The target is the HPr-rel-A system PqqD family peptide chaperone from an unclassified member of the Comamonadaceae.

Target sequence: MTVLAELRYRVRPVCRLQWEFWNDEYVVFEEASGQTHQLDPLHAFVLQLLSEEAQTSSAVLQAVSEPQFAPDVLHLKAQLKTIFTEFEAAGLLESVAP

Starting antibody Fv, heavy chain (HC) and light chain (LC), each numbered sequentially: VH: EVQLVESGAEVKKPGASVKVSCKASGYNFILDNIHWVRQAPGQRLEWMGWIRAYSGEAKYSQKFQDRVTITRDTSASTAYMELSSLRSEDTAIYYCARPRPVDSRDDDDNRIYYKMYWGQGTLVTVSS VL: QSALTQPASVSGSPGQSITISCTGTSSDIGGYNYVSWFQQHPGKAPKLMLYDVSRADSGVSSRFSGSKSGNTASLTISGLQAEDEADYYCSSFTSSGTVVFGGGTKLTVL

In silico complex, binder last:
């Protein structure tokens, strides 16, 4: 039996985010590290969503695809995996046990 | 509190265009999907289209797709609906609405529930 | 783009129960649990009564209940009161990411 328990992720509570919007781009300043991130719309959506509540990657996929069946779900799923990896590497996310 | 506030009533002549605004407050706008629905006097509700705030991607009903443009300005937390080539039958109340996920995962089924919030409506009158 | 099918009118006496049907297809009501019901009094904006088939909006009387079976959703109003006299609309999301509304049902309380 192979059981894949999906981790939930959230923006680390210590990361306080200050958002600015510039010409179809999103800029976020993270106060604890002093880092500034420039995000495309999908990255911005994911980070905002995970700053509100811990979510599994499947739940994020549903929210991005809502309320429709995205025609290229595999491509979108791969994009989200990359985004999660990038945010983890930047120290913005933490996992939460099920 | 979540609020949608629409722009004021408009009077237009046939052939003109109208642009109605819908300002959202009390929540993070980039998570929004904003829908536009109209109702002519004595008629049913008609869905016109929607926009994803974070991407600006819009979808339209087939009836309106040649005359309607839905846009948004994320810095102003505002969505817009523009209807062109107006005719007298476009006289209607135009509503914006937002289906929002509600915090309702109370039985651990992971289902996302959606609640529709409405603006107050904008009367557009088209007369010669 | 197809409208959901509702009866044009229903009527009942104070204290009775009535049911308003809303029929679609497997591409909307049958495939999803995104059915909403709206009450509209003359000259007023629609008011959300039920969402997600059966969930009552805040402050909506428990006299309003909803269900679905197959491609048909139902709104039931028990203990009819004079103020329930209004137009009632159903809506659903579709598989193409759009929204469809029913044609509306005029409820008369006799």
């Amino acid at each position: 039996m192979t059981v894949l328990a999906e981790l939930r992720y959230r923006v680390r509570p210590v990361c306080r985010l200050q958002w600015e919007f510039w010409n179809d781009e999103y800029v976020v300043f993270e106060e604890a590290s002093g880092q500034t991130h420039q995000l495309d719309p999908l990255h911005a959506f994911v980070l905002q969503l995970l700053s509100e509540e811990a979510q599994t990657s499947s739940a994020v996929l549903q929210a991005v695809s809502e309320p429709q069946f995205a025609p290229d779900v595999l491509h979108l799923k791969a994009q989200l995996k990359t985004i999660f990896t990038e945010f983890e590497a930047a120290g913005l996310l933490e996992s939460v046990a099920p | 509190e979540v609020q949608l506030v629409e722009s004021g009533a408009e009077v237009k002549k046939p052939g003109a265009s109208v642009k109605v605004s819908c300002k959202a407050s009390g929540y993070n706008f980039i998570l929004d999907n904003i829908h536009w629905v109209r109702q002519a006097p004595g008629q049913r509700l008609e869905w016109m289209g929607w926009i994803r705030a974070y991407s600006g991607e819009a979808k339209y009903s087939q009836k309106f797709q040649d005359r309607v443009t839905i846009t948004r300005d994320t810095s102003a937390s505002t969505a817009y609906m523009e209807l062109s080539s107006l005719r007298s039958e476009d006289t209607a109340i135009y509503y914006c609405a937002r289906p929002r996920p509600v915090d309702s995962r109370d039985d651990d089924d992971n289902r996302i529930y959606y609640k529709m919030y409405w603006g107050q409506g904008t009367l557009v009158t088209v007369s010669s | 783009q197809s409208a959901l099918t509702q009866p044009a009118s229903v009527s009942g006496s104070p204290g009775q129960s009535i049911t308003i049907s809303c029929t679609g297809t497997s591409s909307d009501i049958g495939g999803y649990n995104y059915v909403s019901w709206f009450q509209q009094h003359p000259g007023k904006a629609p008011k959300l009564m039920l969402y997600d088939v059966s969930r009552a909006d805040s402050g909506v009387s428990s006299r309003f209940s909803g269900s679905k079976s197959g491609n048909t959703a139902s709104l039931t109003i028990s203990g009819l009161q004079a103020e329930d006299e209004a137009d009632y609309y159903c809506s659903s999301f579709t598989s193409s990411g759009t929204v469809v509304f029913g044609g509306g049902t005029k409820l008369t309380v006799l």

All structures here were computer models, and every binding effect was predicted by scoring those modelled interfaces, not measured.

The first variant carried serine in place of LC Tyr34, in CDR-L1. Predicted affinity was lower, so the starting design remained the parent. Tyr34 had made only slight contact with the target's Gln62 and Pro67, and the model gave no reliable placement for the serine. A likely reason is lost bulk: serine is far smaller than tyrosine and has no ring to reach across to the target.

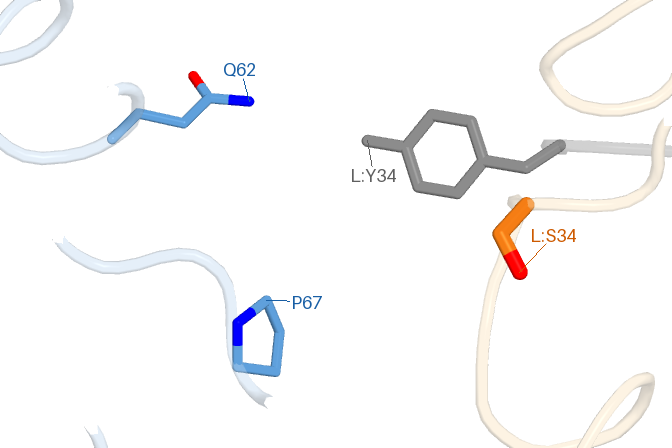
Serine in place of LC Tyr34, with the old side chain in gray, the new one in orange and target residues Gln62 and Pro67 in blue. These views use one predicted model apiece and draw its polar contacts as dashes; some don't hold up in repeat predictions, and the text doesn't count them.

The next variant had proline in place of HC Tyr27, in CDR-H1. Computed binding went up, and this variant became the parent. The mutated position itself explains little, since both residues only grazed the target's Glu52. The visible change was at nearby HC Ile30, which gained packing against target Trp19 and Phe45 and gave up Ala44. That shift may have contributed, but the contacts don't settle it.

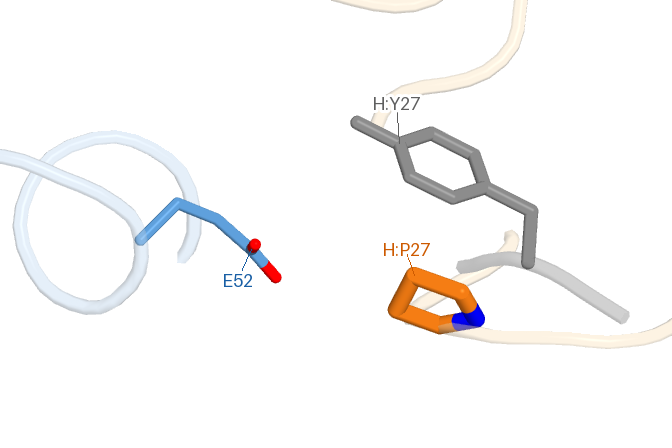
Proline in place of HC Tyr27, shown with target residue Glu52.

Histidine in place of HC Tyr54, in CDR-H2, came next. Predicted affinity was much lower, and the parent stayed. Tyr54 packed against the target's Pro41, Leu42 and Phe45, while its backbone hydrogen-bonded to target Tyr26. Histidine kept the backbone bond and the packing on Pro41 and Phe45, but lost Leu42. HC Tyr114 even gained a hydrogen bond to target Glu66, with no net benefit. Histidine is smaller and more polar than tyrosine, which probably suits this largely nonpolar patch less well.

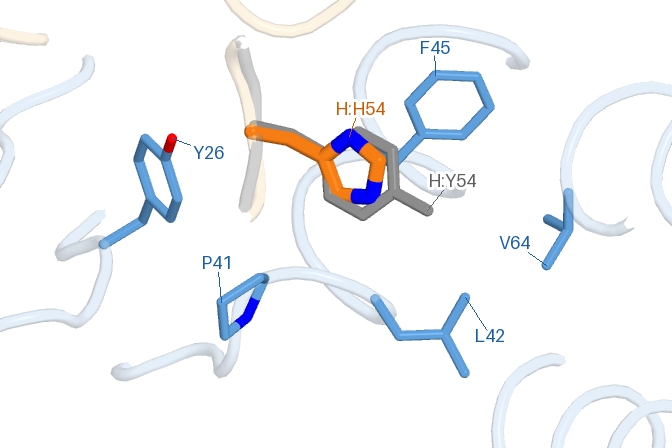
Histidine in place of HC Tyr54, shown with target residues Tyr26, Pro41, Leu42, Phe45 and Val64.

Another variant combined three mutations: tyrosine in place of HC Pro99, isoleucine in place of LC Tyr34, and lysine in place of LC Gly97. Computed binding went up, and the triple variant became the parent. HC position 99 had no steady target contact before or after. LC Tyr34 had packed on target Gln68, whereas isoleucine made only slight contact with Glu66. LC Gly97 had grazed Pro67 and Phe69, and lysine packed on Gln68 instead, perhaps because its long chain offers a reach that glycine lacks.

Elsewhere, HC Arg100 formed a salt bridge with target Glu52, HC Ile112 packed on Ala63, and the HC Tyr114 side chain hydrogen-bonded to the backbone of Ala63. In exchange, HC Asn28 lost its hydrogen bond to Gln48, HC Ile30 its packing on Phe45, and HC Trp50 its packing on Pro67. The three mutations came together, so none can be credited alone.

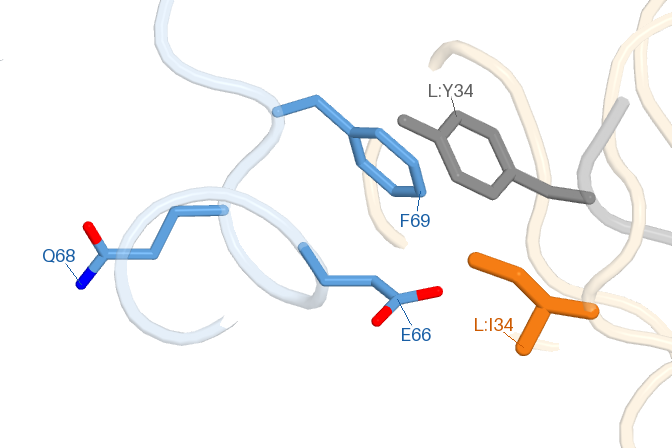
Isoleucine in place of LC Tyr34, shown with target residues Glu66, Gln68 and Phe69.

Three HC mutations followed in one variant: glycine in place of Arg52, glycine in place of Arg100, and methionine in place of Asp103. Predicted affinity was much lower, leaving the parent unchanged. Arg52 had packed on target Phe45 and Arg100 had paired with Glu52; neither glycine kept a steady contact. Asp103 had sat near the like-charged Glu53, and methionine packed there on Leu49, Glu52 and Glu53. HC Asn28 also lost its packing on Gln48, and HC Leu31 its packing on Glu52. The new methionine contacts evidently did not compensate, perhaps because two positive charges had gone from a binder facing acidic residues.

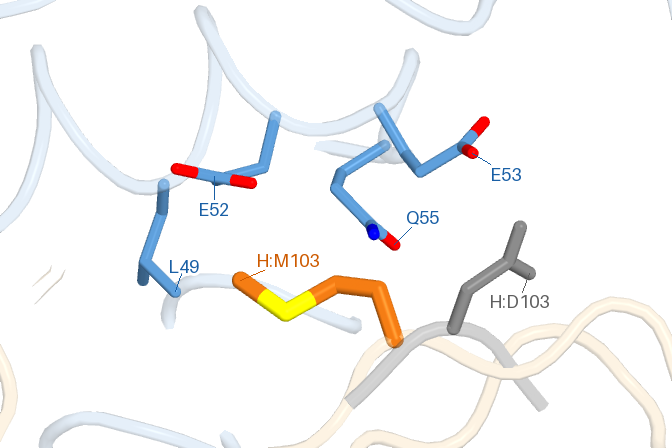
Methionine in place of HC Asp103, shown with target residues Leu49, Glu52, Glu53 and Gln55.

A four-mutation variant placed serine at HC Tyr54, methionine at HC Pro101, lysine at HC Ser104, and valine at LC Ile34. Computed binding went down sharply, and the parent was kept. The model did not place this variant reliably, so its new contacts can't be read. In the parent, Tyr54 covered target Pro41, Leu42 and Phe45, Pro101 packed on Leu49, Ser104 lay lightly against Glu53, and Ile34 touched Glu66. Serine's lack of a ring to cover the nonpolar patch may be part of the cause, though the mutations were not separated.

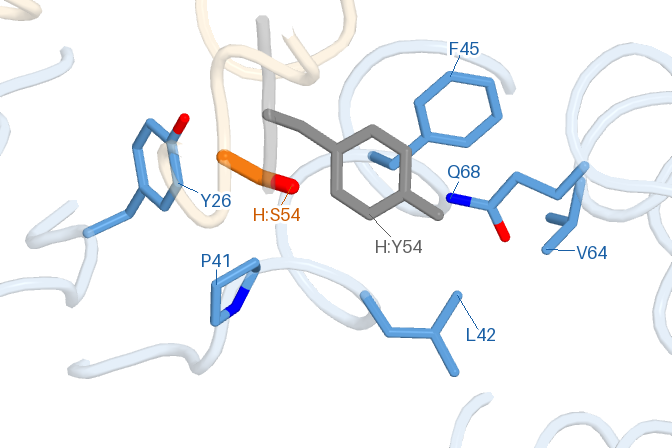
Serine in place of HC Tyr54, with the variant laid onto the parent's pose, near target residues Tyr26, Pro41, Leu42, Phe45, Val64 and Gln68.

Next came tyrosine in place of HC Asn28, glycine in place of HC Arg52, and asparagine in place of HC Ser104. Predicted affinity was much lower, and the parent stood. Asn28 had packed on target Gln48, Arg52 on Phe45, and Ser104 had lightly met Glu53. Again the variant had no trustworthy pose. Glycine removes the whole arginine side chain, a plausible contributor, but this combination could not isolate it.

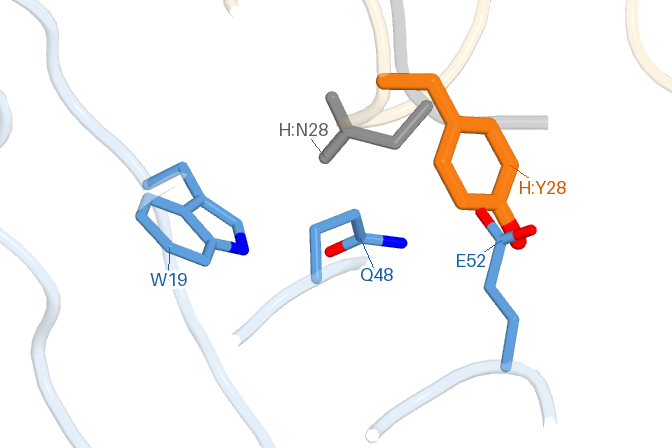
Tyrosine in place of HC Asn28, with the variant laid onto the parent's pose, near target residues Trp19, Gln48 and Glu52.

Lysine in place of HC Arg52 tested that position by itself. Computed binding was much lower, so the parent did not change. Lysine keeps the positive charge, which suggests that charge alone is not enough here. Arginine's side chain ends in a broad, flat group, and lysine's does not; that may matter for packing on target Phe45. The variant's own placement was uncertain.

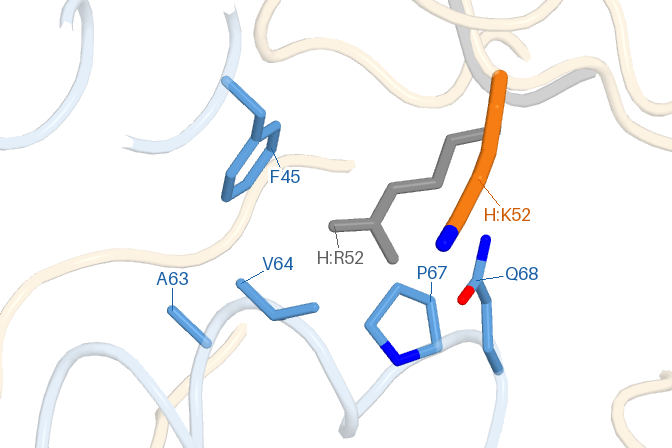
Lysine in place of HC Arg52, with the variant laid onto the parent's pose, near target residues Phe45, Ala63, Val64, Pro67 and Gln68.

Four HC mutations were then combined: lysine in place of Tyr54, isoleucine in place of Ser55, glutamate in place of Asp103, and phenylalanine in place of Tyr114. Predicted affinity fell far below that of the parent, which was retained. Before the change, Tyr54 packed on target Pro41, Leu42 and Phe45, Ser55 brushed Pro41, Asp103 lay near Glu53, and Tyr114 held the backbone of Ala63 through its side chain. No dependable pose showed what replaced these contacts. A charged lysine in place of an aromatic ring probably fits the nonpolar patch poorly, but the blame can't be divided.

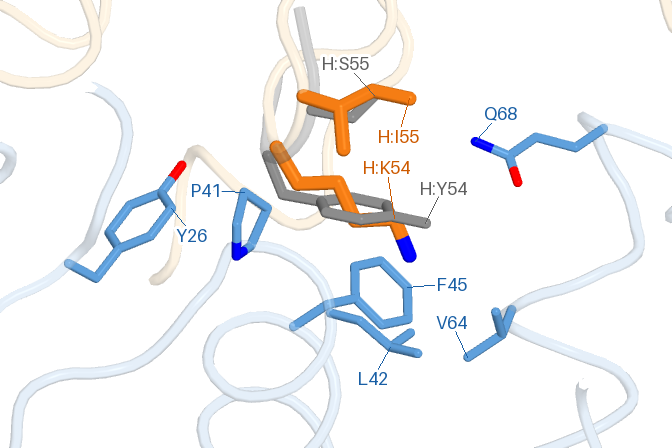
Lysine in place of HC Tyr54 and isoleucine in place of HC Ser55, with the variant laid onto the parent's pose, near target residues Tyr26, Pro41, Leu42, Phe45, Val64 and Gln68.

A single mutation put valine in place of HC Ile30. Computed binding was much lower, and the parent remained. Isoleucine had packed on target Trp19, Tyr26 and Gln48; valine kept the last two and lost Trp19. Valine is one carbon shorter, so it probably filled the space less completely.

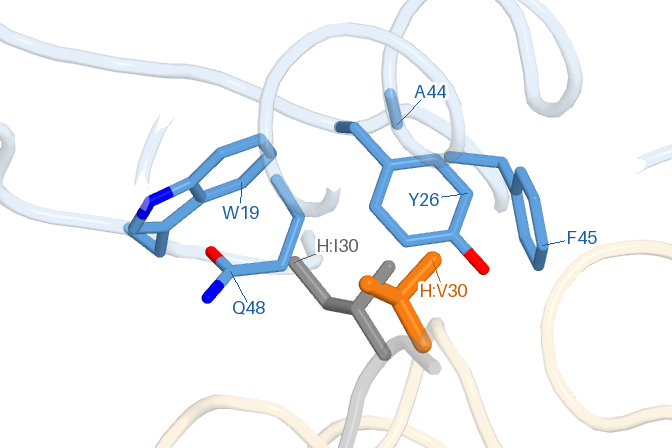
Valine in place of HC Ile30, shown with target residues Trp19, Tyr26, Ala44, Phe45 and Gln48.

Phenylalanine in place of LC Tyr32 was another single mutation. Predicted affinity dropped by a large margin, so the parent was kept. Neither residue had a steady target contact, so any effect was indirect. HC Ile112 and HC Tyr114 both lost packing on target Ala63, while HC Asn28 gained a hydrogen bond to Gln48. The mutation removes only a hydroxyl group, which may have mattered within the binder, but the contacts do not show how.

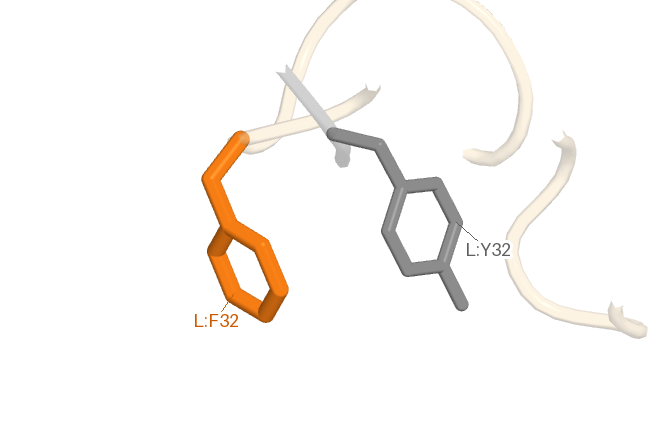
Phenylalanine in place of LC Tyr32, with the old binder laid onto the new pose and no target residue close enough to be drawn.

The following variant had phenylalanine in place of HC Tyr54, serine in place of HC Glu57, phenylalanine in place of HC Tyr114, and aspartate in place of LC Tyr32. Computed binding was again much lower, with no change of parent. HC Glu57 and LC Tyr32 had no steady target contact, whereas HC Tyr54 and HC Tyr114 did, on the nonpolar patch and at Ala63. The modelled pose was unreliable. Three of the four mutations removed a tyrosine hydroxyl, a possible shared weakness, but no single one can be blamed.

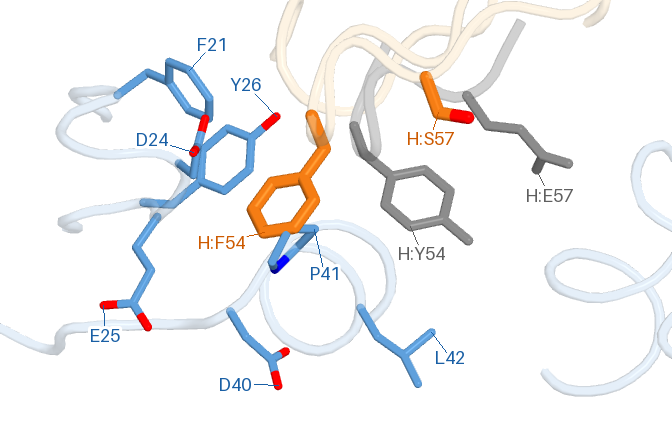
Phenylalanine in place of HC Tyr54 and serine in place of HC Glu57, with the variant laid onto the parent's pose, near target residues Phe21, Asp24, Glu25, Tyr26, Asp40, Pro41 and Leu42.

Phenylalanine in place of HC Tyr54 appeared again, now with phenylalanine in place of HC Arg105 and glutamate in place of HC Tyr114. Predicted affinity was much lower, and the parent held. Arg105 had hydrogen-bonded to target Gln55 and packed on Glu53, although it also sat near the like-charged Arg8. Phenylalanine can offer neither the charge nor the hydrogen bond, which may have hurt. With no confident placement and three mutations at once, that remains a guess.

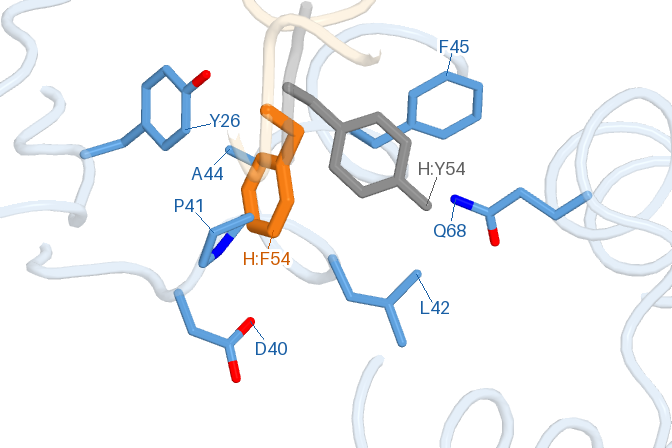
Phenylalanine in place of HC Tyr54, with the variant laid onto the parent's pose, near target residues Tyr26, Asp40, Pro41, Leu42, Ala44, Phe45 and Gln68.

Arginine in place of HC Leu31 came alone. Computed binding went down by a large margin, and the parent stayed. Leu31 had packed on target Phe45, Gln48, Leu49 and Glu52. Although Glu52 could attract a positive charge, a long charged side chain is probably a poor substitute for a compact nonpolar one beside Phe45 and Leu49. The arginine had no reliable modelled position.

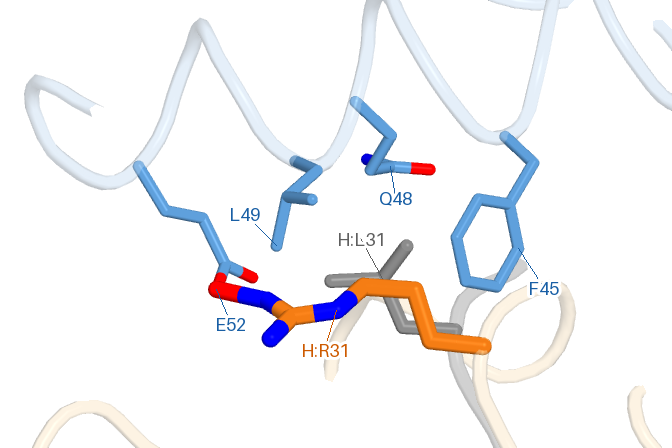
Arginine in place of HC Leu31, shown with target residues Phe45, Gln48, Leu49 and Glu52.

The next four mutations were glutamate in place of HC Arg52, histidine in place of HC Ile112, histidine in place of LC Ile34, and leucine in place of LC Phe93. Predicted affinity was much lower, and the parent was unchanged. Glu52 of HC exchanged packing on target Phe45 for slight contact with Gln68 and Phe69. His112 gained a hydrogen bond to Gln55 and kept its backbone bond to Gln62, but lost packing on Leu49. LC His34 gained a hydrogen bond to Glu66, and LC Leu93 packed on Gln68 instead of Pro67. HC Pro101 and HC Tyr114 also lost packing, on Leu49 and Ala63. Reversing the charge at HC position 52, near an acidic target surface, may have outweighed the gains.

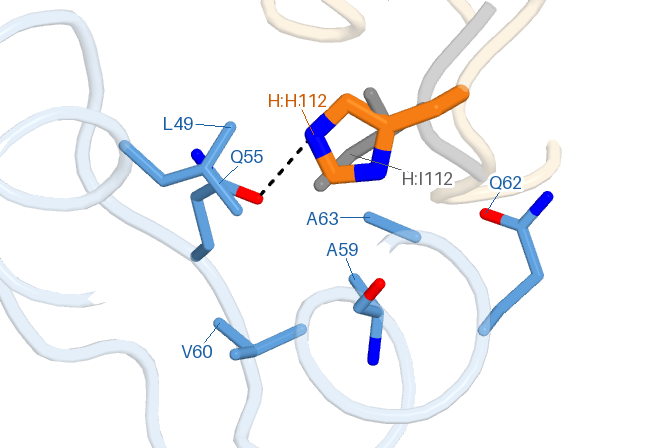
Histidine in place of HC Ile112, shown with target residues Leu49, Gln55, Ala59, Val60, Gln62 and Ala63.

Another variant joined tyrosine in place of HC Pro27, serine in place of HC Asn28, aspartate in place of HC Tyr114, and tyrosine in place of LC Thr98. Computed binding went up, and this variant became the parent. Locally, little was gained: HC Tyr27 lost its slight contact with target Glu52, HC Ser28 only grazed Gln48 and Glu52, HC Asp114 gave up both contacts with Ala63, and LC Tyr98 just reached Gln68.

The whole pose shifted, however. HC Trp50 now packed on Glu66 and Gln68, and HC Ile30 on Ala44, while HC Asp103 no longer sat near like-charged Glu53. Packing of HC Ile30 on Trp19 and HC Pro101 on Leu49 was lost. Better use of the large Trp50 ring may explain the gain, but no one mutation can be credited.

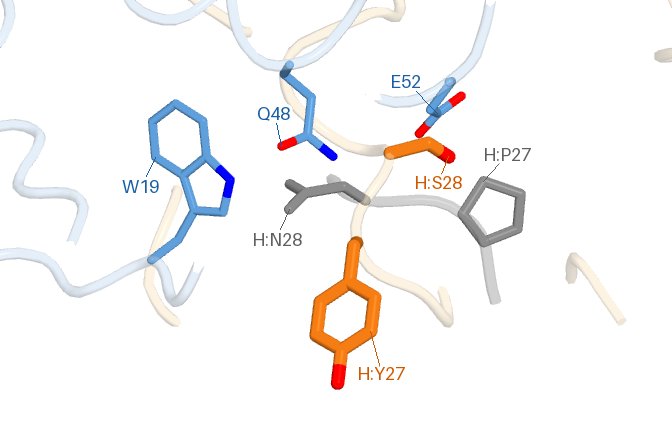
Serine in place of HC Asn28 and tyrosine in place of HC Pro27, shown with target residues Trp19, Gln48 and Glu52.

That variant was the best overall, with predicted affinity far higher than the starting design's.

Final sequence: VH: EVQLVESGAEVKKPGASVKVSCKASGYSFILDNIHWVRQAPGQRLEWMGWIRAYSGEAKYSQKFQDRVTITRDTSASTAYMELSSLRSEDTAIYYCARYRPVDSRDDDDNRIYDKMYWGQGTLVTVSS VL: QSALTQPASVSGSPGQSITISCTGTSSDIGGYNIVSWFQQHPGKAPKLMLYDVSRADSGVSSRFSGSKSGNTASLTISGLQAEDEADYYCSSFTSSKYVVFGGGTKLTVL

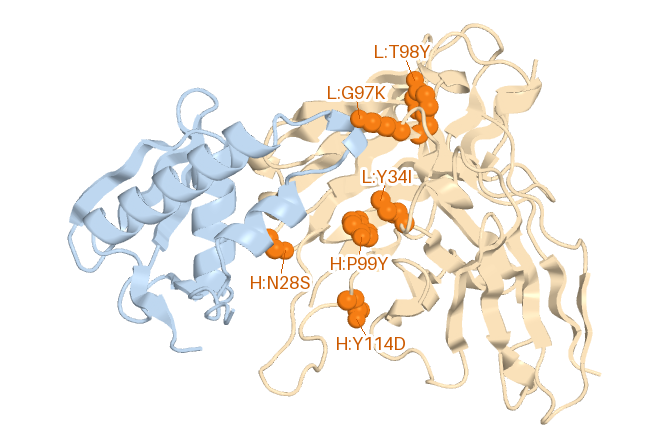
The whole final complex, with the target in pale blue, the binder in pale orange and the side chains that differ from the start as orange spheres.

For this target, the predictions favored an aromatic residue at HC position 54, set against target Pro41, Leu42 and Phe45. Tyrosine was best there: histidine failed alone, while serine, lysine and phenylalanine failed only in combinations. They also favored compact nonpolar side chains at HC Ile30 and Leu31, where valine and arginine, respectively, did much worse alone.

Arginine was favored at HC position 52. In the final model it hydrogen-bonded to the backbone of target Val64, paired with Glu66 and packed on Phe69. Lysine failed alone, and glycine and glutamate failed in company. HC Arg100 paired with target Glu52, though its loss was never tested separately. HC Trp50 and Lys59 and LC Lys97 engaged the stretch around Gln68; of these, only position 97 was varied, within a favorable combination.

LC Tyr32 seemed worth keeping despite touching nothing on the target. LC position 34 did worse with serine but accepted isoleucine within a better combination. HC positions 27, 28 and 114 looked more permissive, since each changed within the best variant.

The predictions advise against trimming or charging the nonpolar contacts, and against giving up positive charge near target Glu52 and Glu66. Extra negative charge there looks risky too, though HC Asp114 in the best variant shows that this is no absolute rule.